Engineer: What surface does this 65-residue minibinder cover on its target, a helicase ATP-binding domain-containing protein from Flavobacteriaceae?

Target: MESEQPMDRLVCGDVGFGKTEVAIRAAFKAVDNGKQVAVLVPTTILAFQHHNTFSKRLKDFPVKIDYLNRFRSAKNKKEILQGLDDGSIDIIIGTHQLVNKRTKFKNLGLADRR

Starting binder: GEAEIAANRRAILSLQPNWRDPSDRRQLEEFIEELREHYRETGGSPESAAWYQAALEIYREYQGQ

Analyst: It covers a hydrophobic patch formed by the target's helical Ile45 and Phe48 and loop residue Phe71, edged by polar Gln49, Asn52, Lys56 and Arg70. None of these binders has been made or assayed; structures and outcomes alike are predictions.

Engineer: With that binder as the parent sequence, is Asn8Tyr/Leu28Met/His38Tyr bad news for binding?

Analyst: Yes, predicted binding is far worse. Binder Asn8 and His38 originally hydrogen-bond to target Asn52 and Gln49, while Leu28 meets target Phe71. This design has no reliable pose, so no single swap can be blamed.

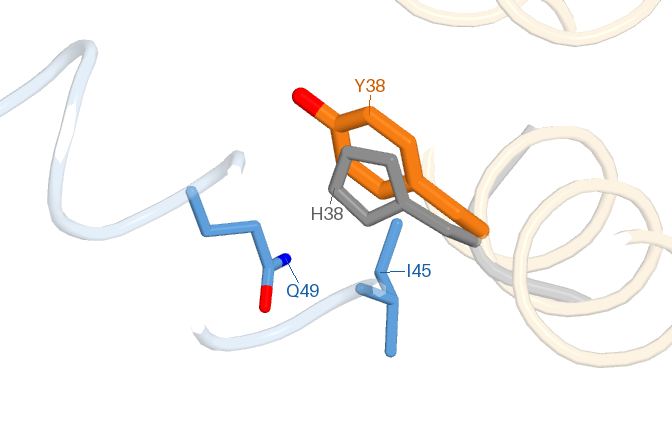
His38Tyr on the parent pose, with the old side chain gray, the new orange, and target Ile45 and Gln49 blue. Throughout, dashed lines are the polar contacts of just the one model drawn; only those that persist from model to model count as bonds in the text.

Engineer: Is Gln27Ala/Leu28Met harmful or helpful?

Analyst: Very harmful, the predictions suggest. Both original residues, in the binder's second helix, lean on target Phe71, and Gln27 also meets target Arg70. Changing them together may loosen the fit around that loop.

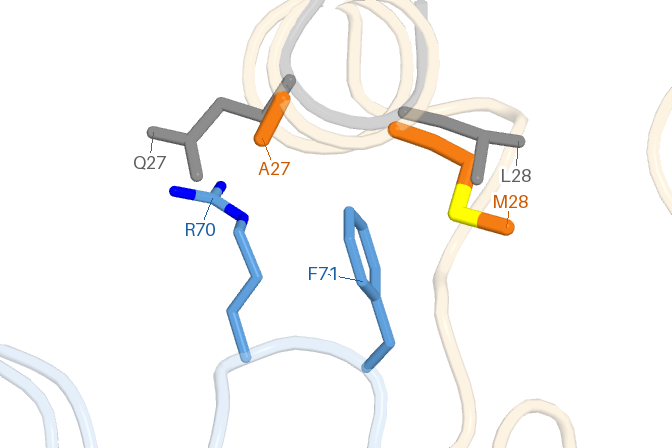
Gln27Ala/Leu28Met overlaid near target Arg70 and Phe71.

Engineer: Does Gln16Asn/Glu34Ala improve recognition of the target?

Analyst: No, predicted recognition worsens sharply. The binder's loop residue Gln16 shares a backbone hydrogen bond with target Phe71, and Glu34 rests against target Thr43 and Ile45. Both replacements are shorter, which may cost packing.

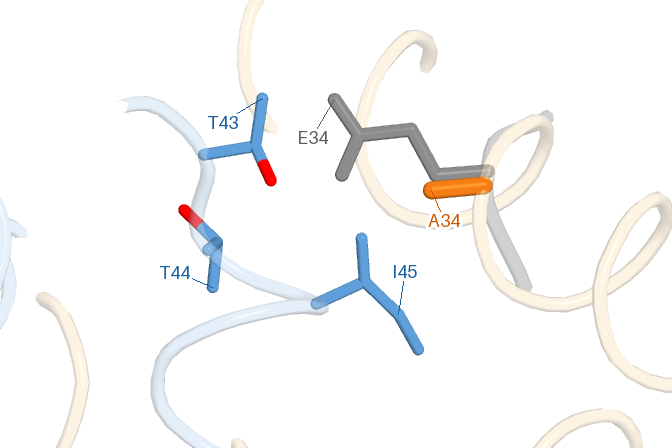
Glu34Ala overlaid near target Thr43 and Ile45.

Engineer: What would you expect from Ala11Phe/Ile12Val?

Analyst: Expect much weaker binding. Both positions, in the binder's first helix, touch target Phe48. Enlarging one and trimming the other may spoil the fit, even though both stay hydrophobic.

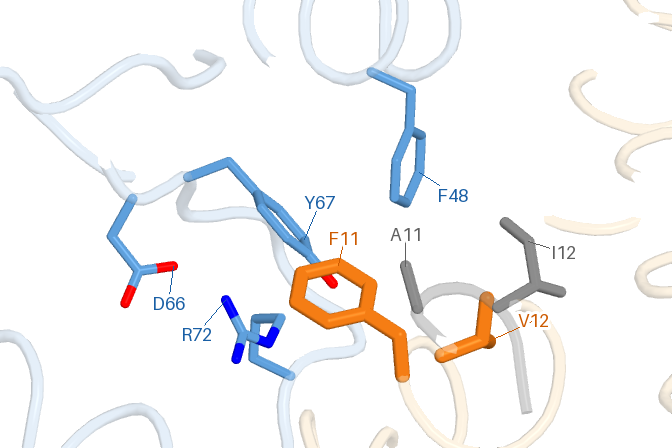
Ala11Phe/Ile12Val overlaid near target Phe48 and Tyr67.

Engineer: Is Ala11Gln/Pro17Asp/Asp24Tyr worth synthesizing for tighter binding?

Analyst: No, it is predicted to bind far worse. It removes binder Asp24's salt bridge to target Arg70, and puts polar groups where Ala11 and Pro17 meet target Phe48 and Phe71. Any of these could matter.

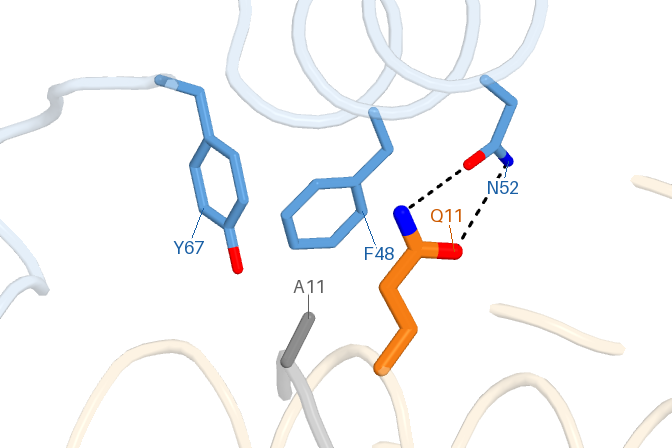
Ala11Gln near target Phe48, Asn52 and Tyr67.

Engineer: Does Ala11Phe/Ser14Tyr/Leu35Ala enhance binding?

Analyst: No, it greatly reduces predicted binding. Binder Ser14 only grazes target Tyr67, while Leu35 covers target Ile45. Two new rings may crowd the first helix's face, and alanine may leave a hollow over Ile45.

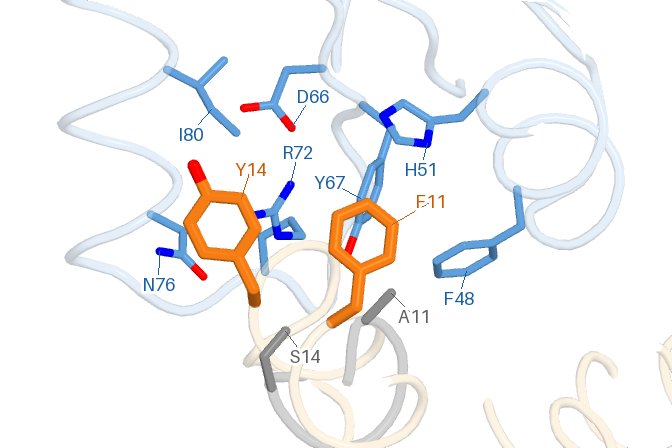
Ala11Phe/Ser14Tyr overlaid near target Phe48, Tyr67 and Arg72.

Engineer: Is Glu4Asp/Ala11Val/Asp21Ser bad news?

Analyst: Yes, computed binding falls steeply. Binder Glu4 forms a salt bridge with target Lys56, which the shorter aspartate may not reach, while Asp21 merely brushes target Arg70. Another loss with a larger residue 11 suggests limited room beside target Phe48.

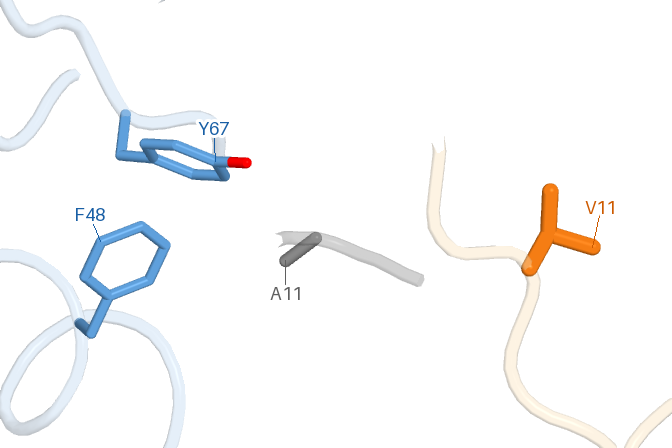
Ala11Val overlaid near target Phe48 and Tyr67.

Engineer: Does Asn8Asp/Leu15Ser harm or help?

Analyst: It harms modelled binding badly. The binder's loop residue Leu15 nestles among target Phe48, Phe71 and Arg72, a space that small, polar serine probably cannot fill. Aspartate also introduces charge beside target Asn52.

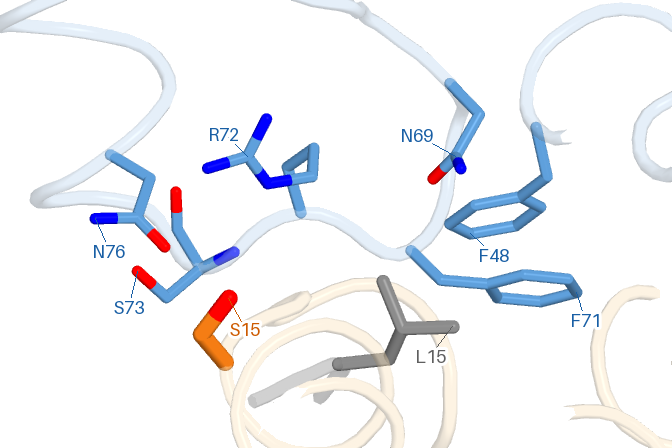
Leu15Ser overlaid near target Phe48, Phe71 and Arg72.

Engineer: Does Gln16Asn/Glu34Met confer better recognition?

Analyst: No, predicted recognition is far poorer. Methionine offers target Thr43 and Ile45 a longer side chain than alanine, without rescuing the design. Suspicion falls on shortening binder Gln16, which touches target Ser73, but that swap is not isolated.

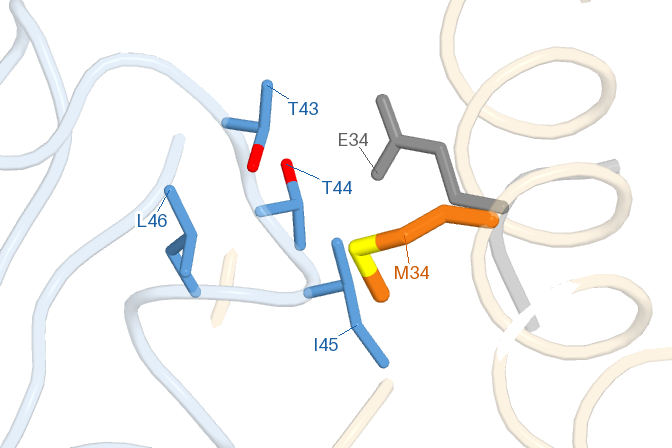
Glu34Met overlaid near target Thr43 and Ile45.

Engineer: What should I expect from Asn8Tyr/Gln27Ala/Glu34Gln?

Analyst: Expect much stronger binding; this becomes the parent sequence. Where binder Asn8 only hydrogen-bonds to target Asn52, Tyr8 lies against target Phe48, His51 and Asn52, hydrogen-bonding to His51 and the Asn52 backbone. Binder Ala27 and Gln34 keep their predecessors' partners. Elsewhere, binder Glu47 gains a hydrogen bond to target Asn52, and Ala11 loses touch with target Phe48.

Tyrosine plausibly suits the patch's edge, since its ring covers nonpolar surface while its hydroxyl can reach polar partners. Yet Asn8Tyr and Gln27Ala each appear in an earlier losing design, so the credit belongs to the combination.

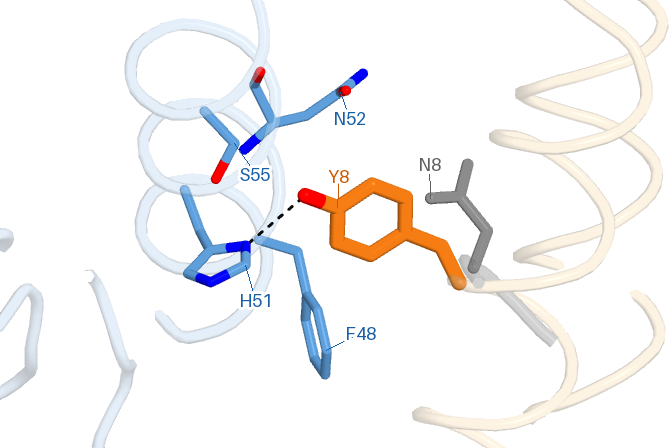
Asn8Tyr near target Phe48, His51 and Asn52.

Engineer: From this new parent sequence, is Ile12Leu/Phe31Tyr worth making?

Analyst: No, expected binding is far weaker. Binder Ile12 touches target Phe48, and Phe31, in the second helix, covers target Thr44, Ile45 and Phe48. An added hydroxyl could be costly to bury there, or leucine's different branching could fit poorly.

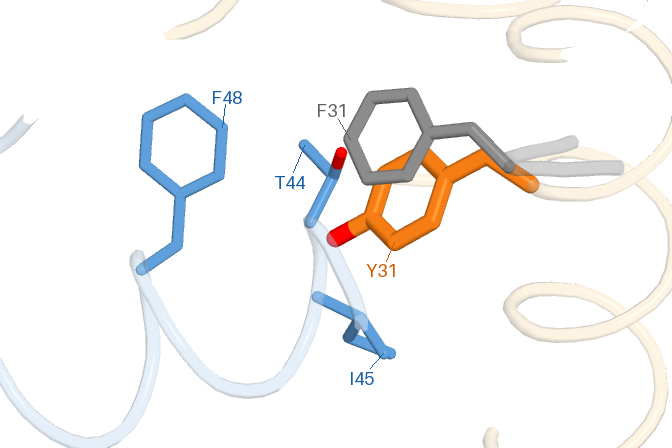
Phe31Tyr overlaid near target Thr44, Ile45 and Phe48.

Engineer: Does Ser23His/Phe31His strengthen binding?

Analyst: No, predicted binding drops heavily. Binder Ser23's hydrogen bond to target Arg70 may be lost, and position 31 again presents a more polar ring to the hydrophobic patch. The new contacts are too uncertain to separate those explanations.

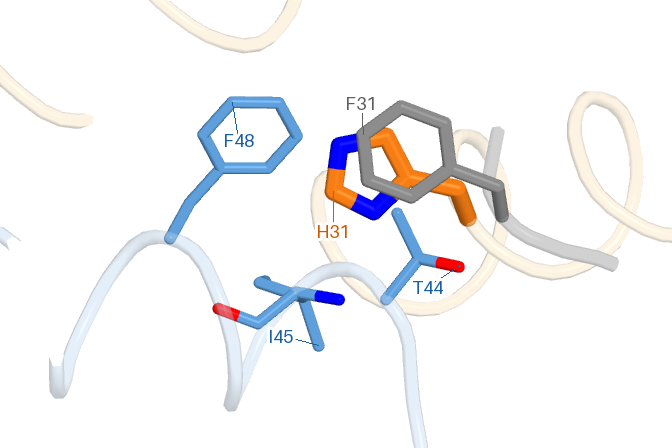
Phe31His overlaid near target Thr44, Ile45 and Phe48.

Engineer: Is Leu15Tyr/Ala27Gln/Glu47Pro bad news for binding?

Analyst: Yes, the prediction is far worse. Proline removes the side chain bonded to target Asn52 and may distort the binder's third helix. Tyrosine brings a hydroxyl toward target Phe48 and Phe71, while glutamine restores bulk beside target Arg70.

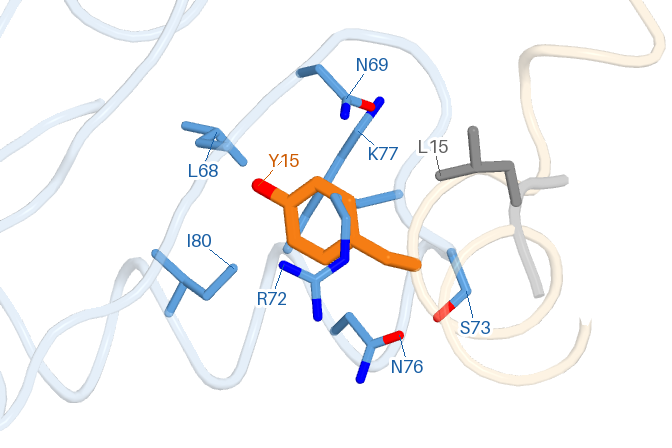
Leu15Tyr overlaid near target Asn69, Arg72 and Ser73.

Engineer: Is Tyr8Asn/Leu15Met/Ala27Leu helpful or harmful?

Analyst: Strongly harmful, as modelled. Reverting binder Tyr8 gives up the ring against target Phe48 and His51, a plausible cause. Both other swaps alter side chains touching target Phe71, however, and could contribute.

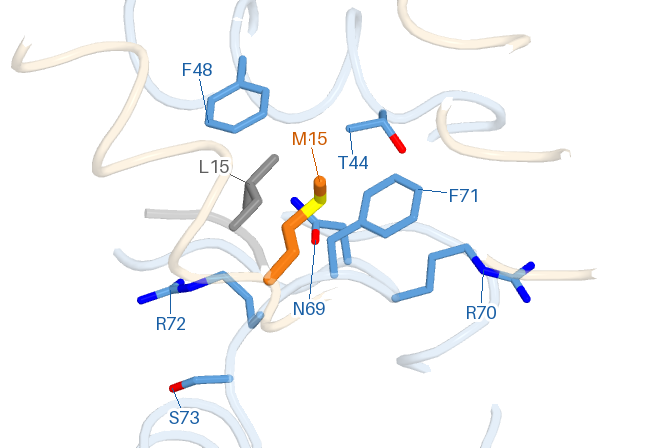
Leu15Met overlaid near target Phe48 and Phe71.

Engineer: Does Tyr8Thr/Leu15Tyr/Gln34Val improve recognition?

Analyst: No, computed recognition deteriorates greatly. Threonine probably cannot match tyrosine's reach to target His51, and position 15 again gains a hydroxyl. Valine, replacing glutamine beside target Thr43 and Ile45, is also less favorable in a helix.

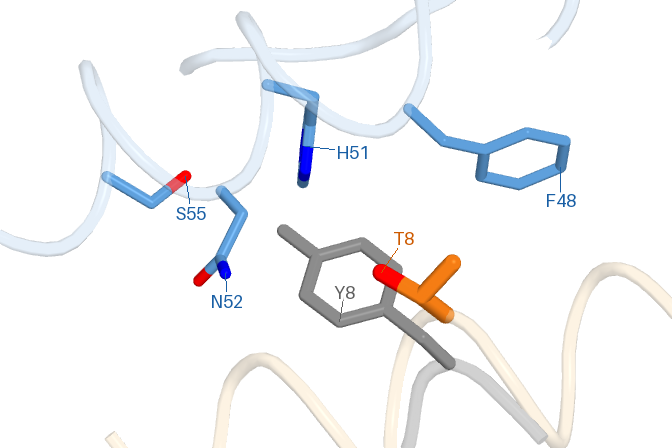
Tyr8Thr overlaid near target Phe48, His51 and Asn52.

Engineer: What would you expect with Tyr8Arg/Gln16Arg/Asp24Glu?

Analyst: Expect far weaker binding. Flexible arginine may replace binder Tyr8's ring poorly, and Arg16 adds positive charge near the target loop carrying Arg70 and Arg72. Glutamate keeps binder Asp24's charge but could misalign its salt bridge.

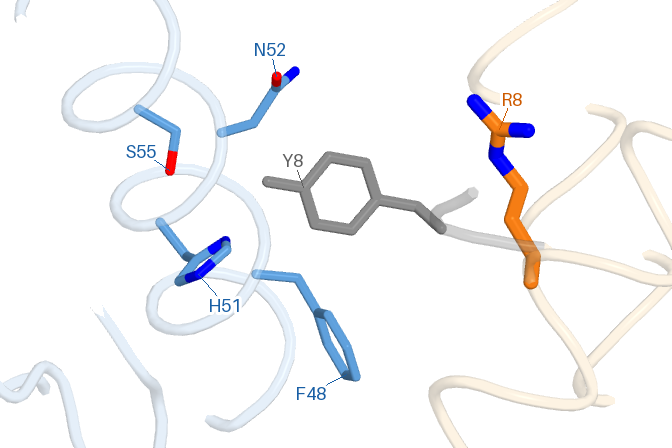
Tyr8Arg overlaid near target Phe48, His51 and Asn52.

Engineer: Is Ile12Leu/Glu47Lys worth synthesizing?

Analyst: No, its predicted binding is much worse. Lysine reverses the charge where binder Glu47 bonds to target Asn52, possibly repelling target Lys56. Ile12Leu again reshapes a contact with target Phe48, so the cause remains open.

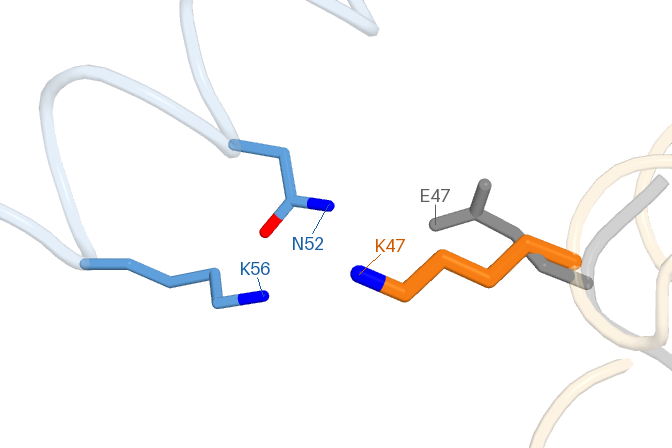
Glu47Lys overlaid near target Asn52 and Lys56.

Engineer: Does Leu15Phe/Leu28Met enhance binding?

Analyst: Yes, it enhances predicted binding, and both swaps join the parent sequence. Binder Phe15 retains leucine's contacts with target Phe48 and Phe71 and adds Thr44, while Met28 stays against target Phe71. Binder Phe31 trades target Ile45 and Phe48 for Phe71, which binder Asp24 no longer touches, and binder Glu4 now meets target Asn52.

A larger nonpolar ring may better fill the space between the target's two phenylalanines, with flexible methionine accommodating it. Neither swap is isolated, and Leu28Met also occurs in two losing designs.

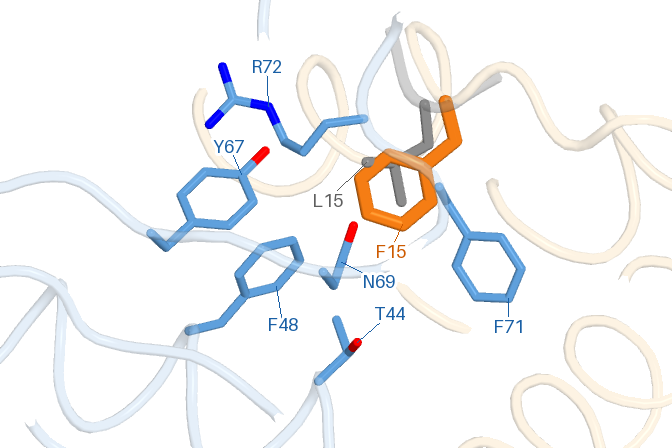
Leu15Phe near target Thr44, Phe48 and Phe71.

Engineer: Is Glu4Gln/Ala11Ile/His38Lys bad news?

Analyst: Yes, expected binding is far poorer. In the parent sequence, Glu4 touches target Asn52, Ala11 is back against target Phe48, and His38 rests on target Ile45. Isoleucine may be too bulky, or lysine's charge may suit that nonpolar spot poorly.

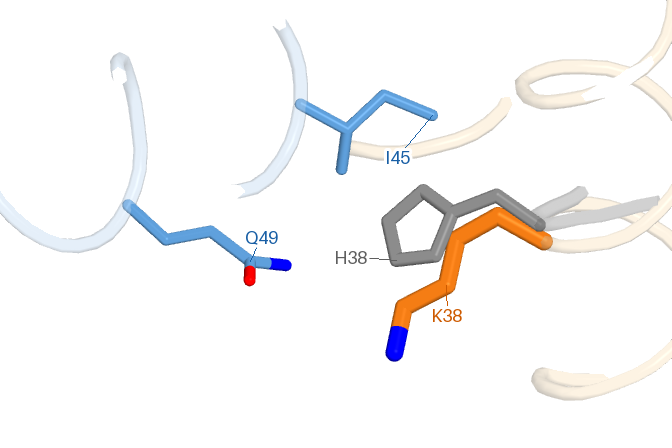
His38Lys overlaid near target Ile45 and Gln49.

Engineer: Which design is best overall?

Analyst: Asn8Tyr/Leu15Phe/Gln27Ala/Leu28Met/Glu34Gln, which has a confidently modelled interface and far better predicted binding than the start.

Final binder: GEAEIAAYRRAILSFQPNWRDPSDRRAMEEFIEQLREHYRETGGSPESAAWYQAALEIYREYQGQ

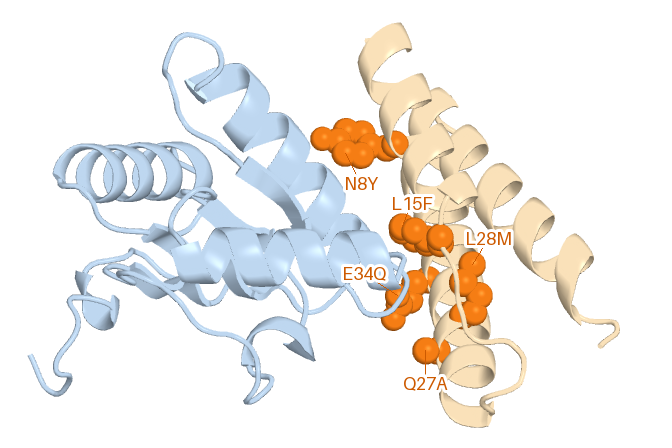
The final complex, with the target pale blue, the binder pale orange and changed side chains as orange spheres.

Engineer: What does this target want from a binder?

Analyst: The predictions favor nonpolar cover for the target's Phe48 and Phe71. On the binder, that means Phe15 spanning both, Ile12 and a small Ala11 against the first, and Pro17, Ala27, Met28 and Phe31 around the second. Binder Leu35, His38 and Trp51 cover target Ile45. At the rim, they favor binder Tyr8 bonding to target His51 and Asn52, binder Ser23 and acidic Asp24 holding target Arg70, and binder Gln16 pairing backbones with target Phe71.

They disfavor designs that enlarge binder position 11, put polar groups at 15 or 31, shorten Gln16, or replace Tyr8, Ile12 or Glu47. Those warnings are inferences, since every losing design combines swaps and lacks a dependable pose.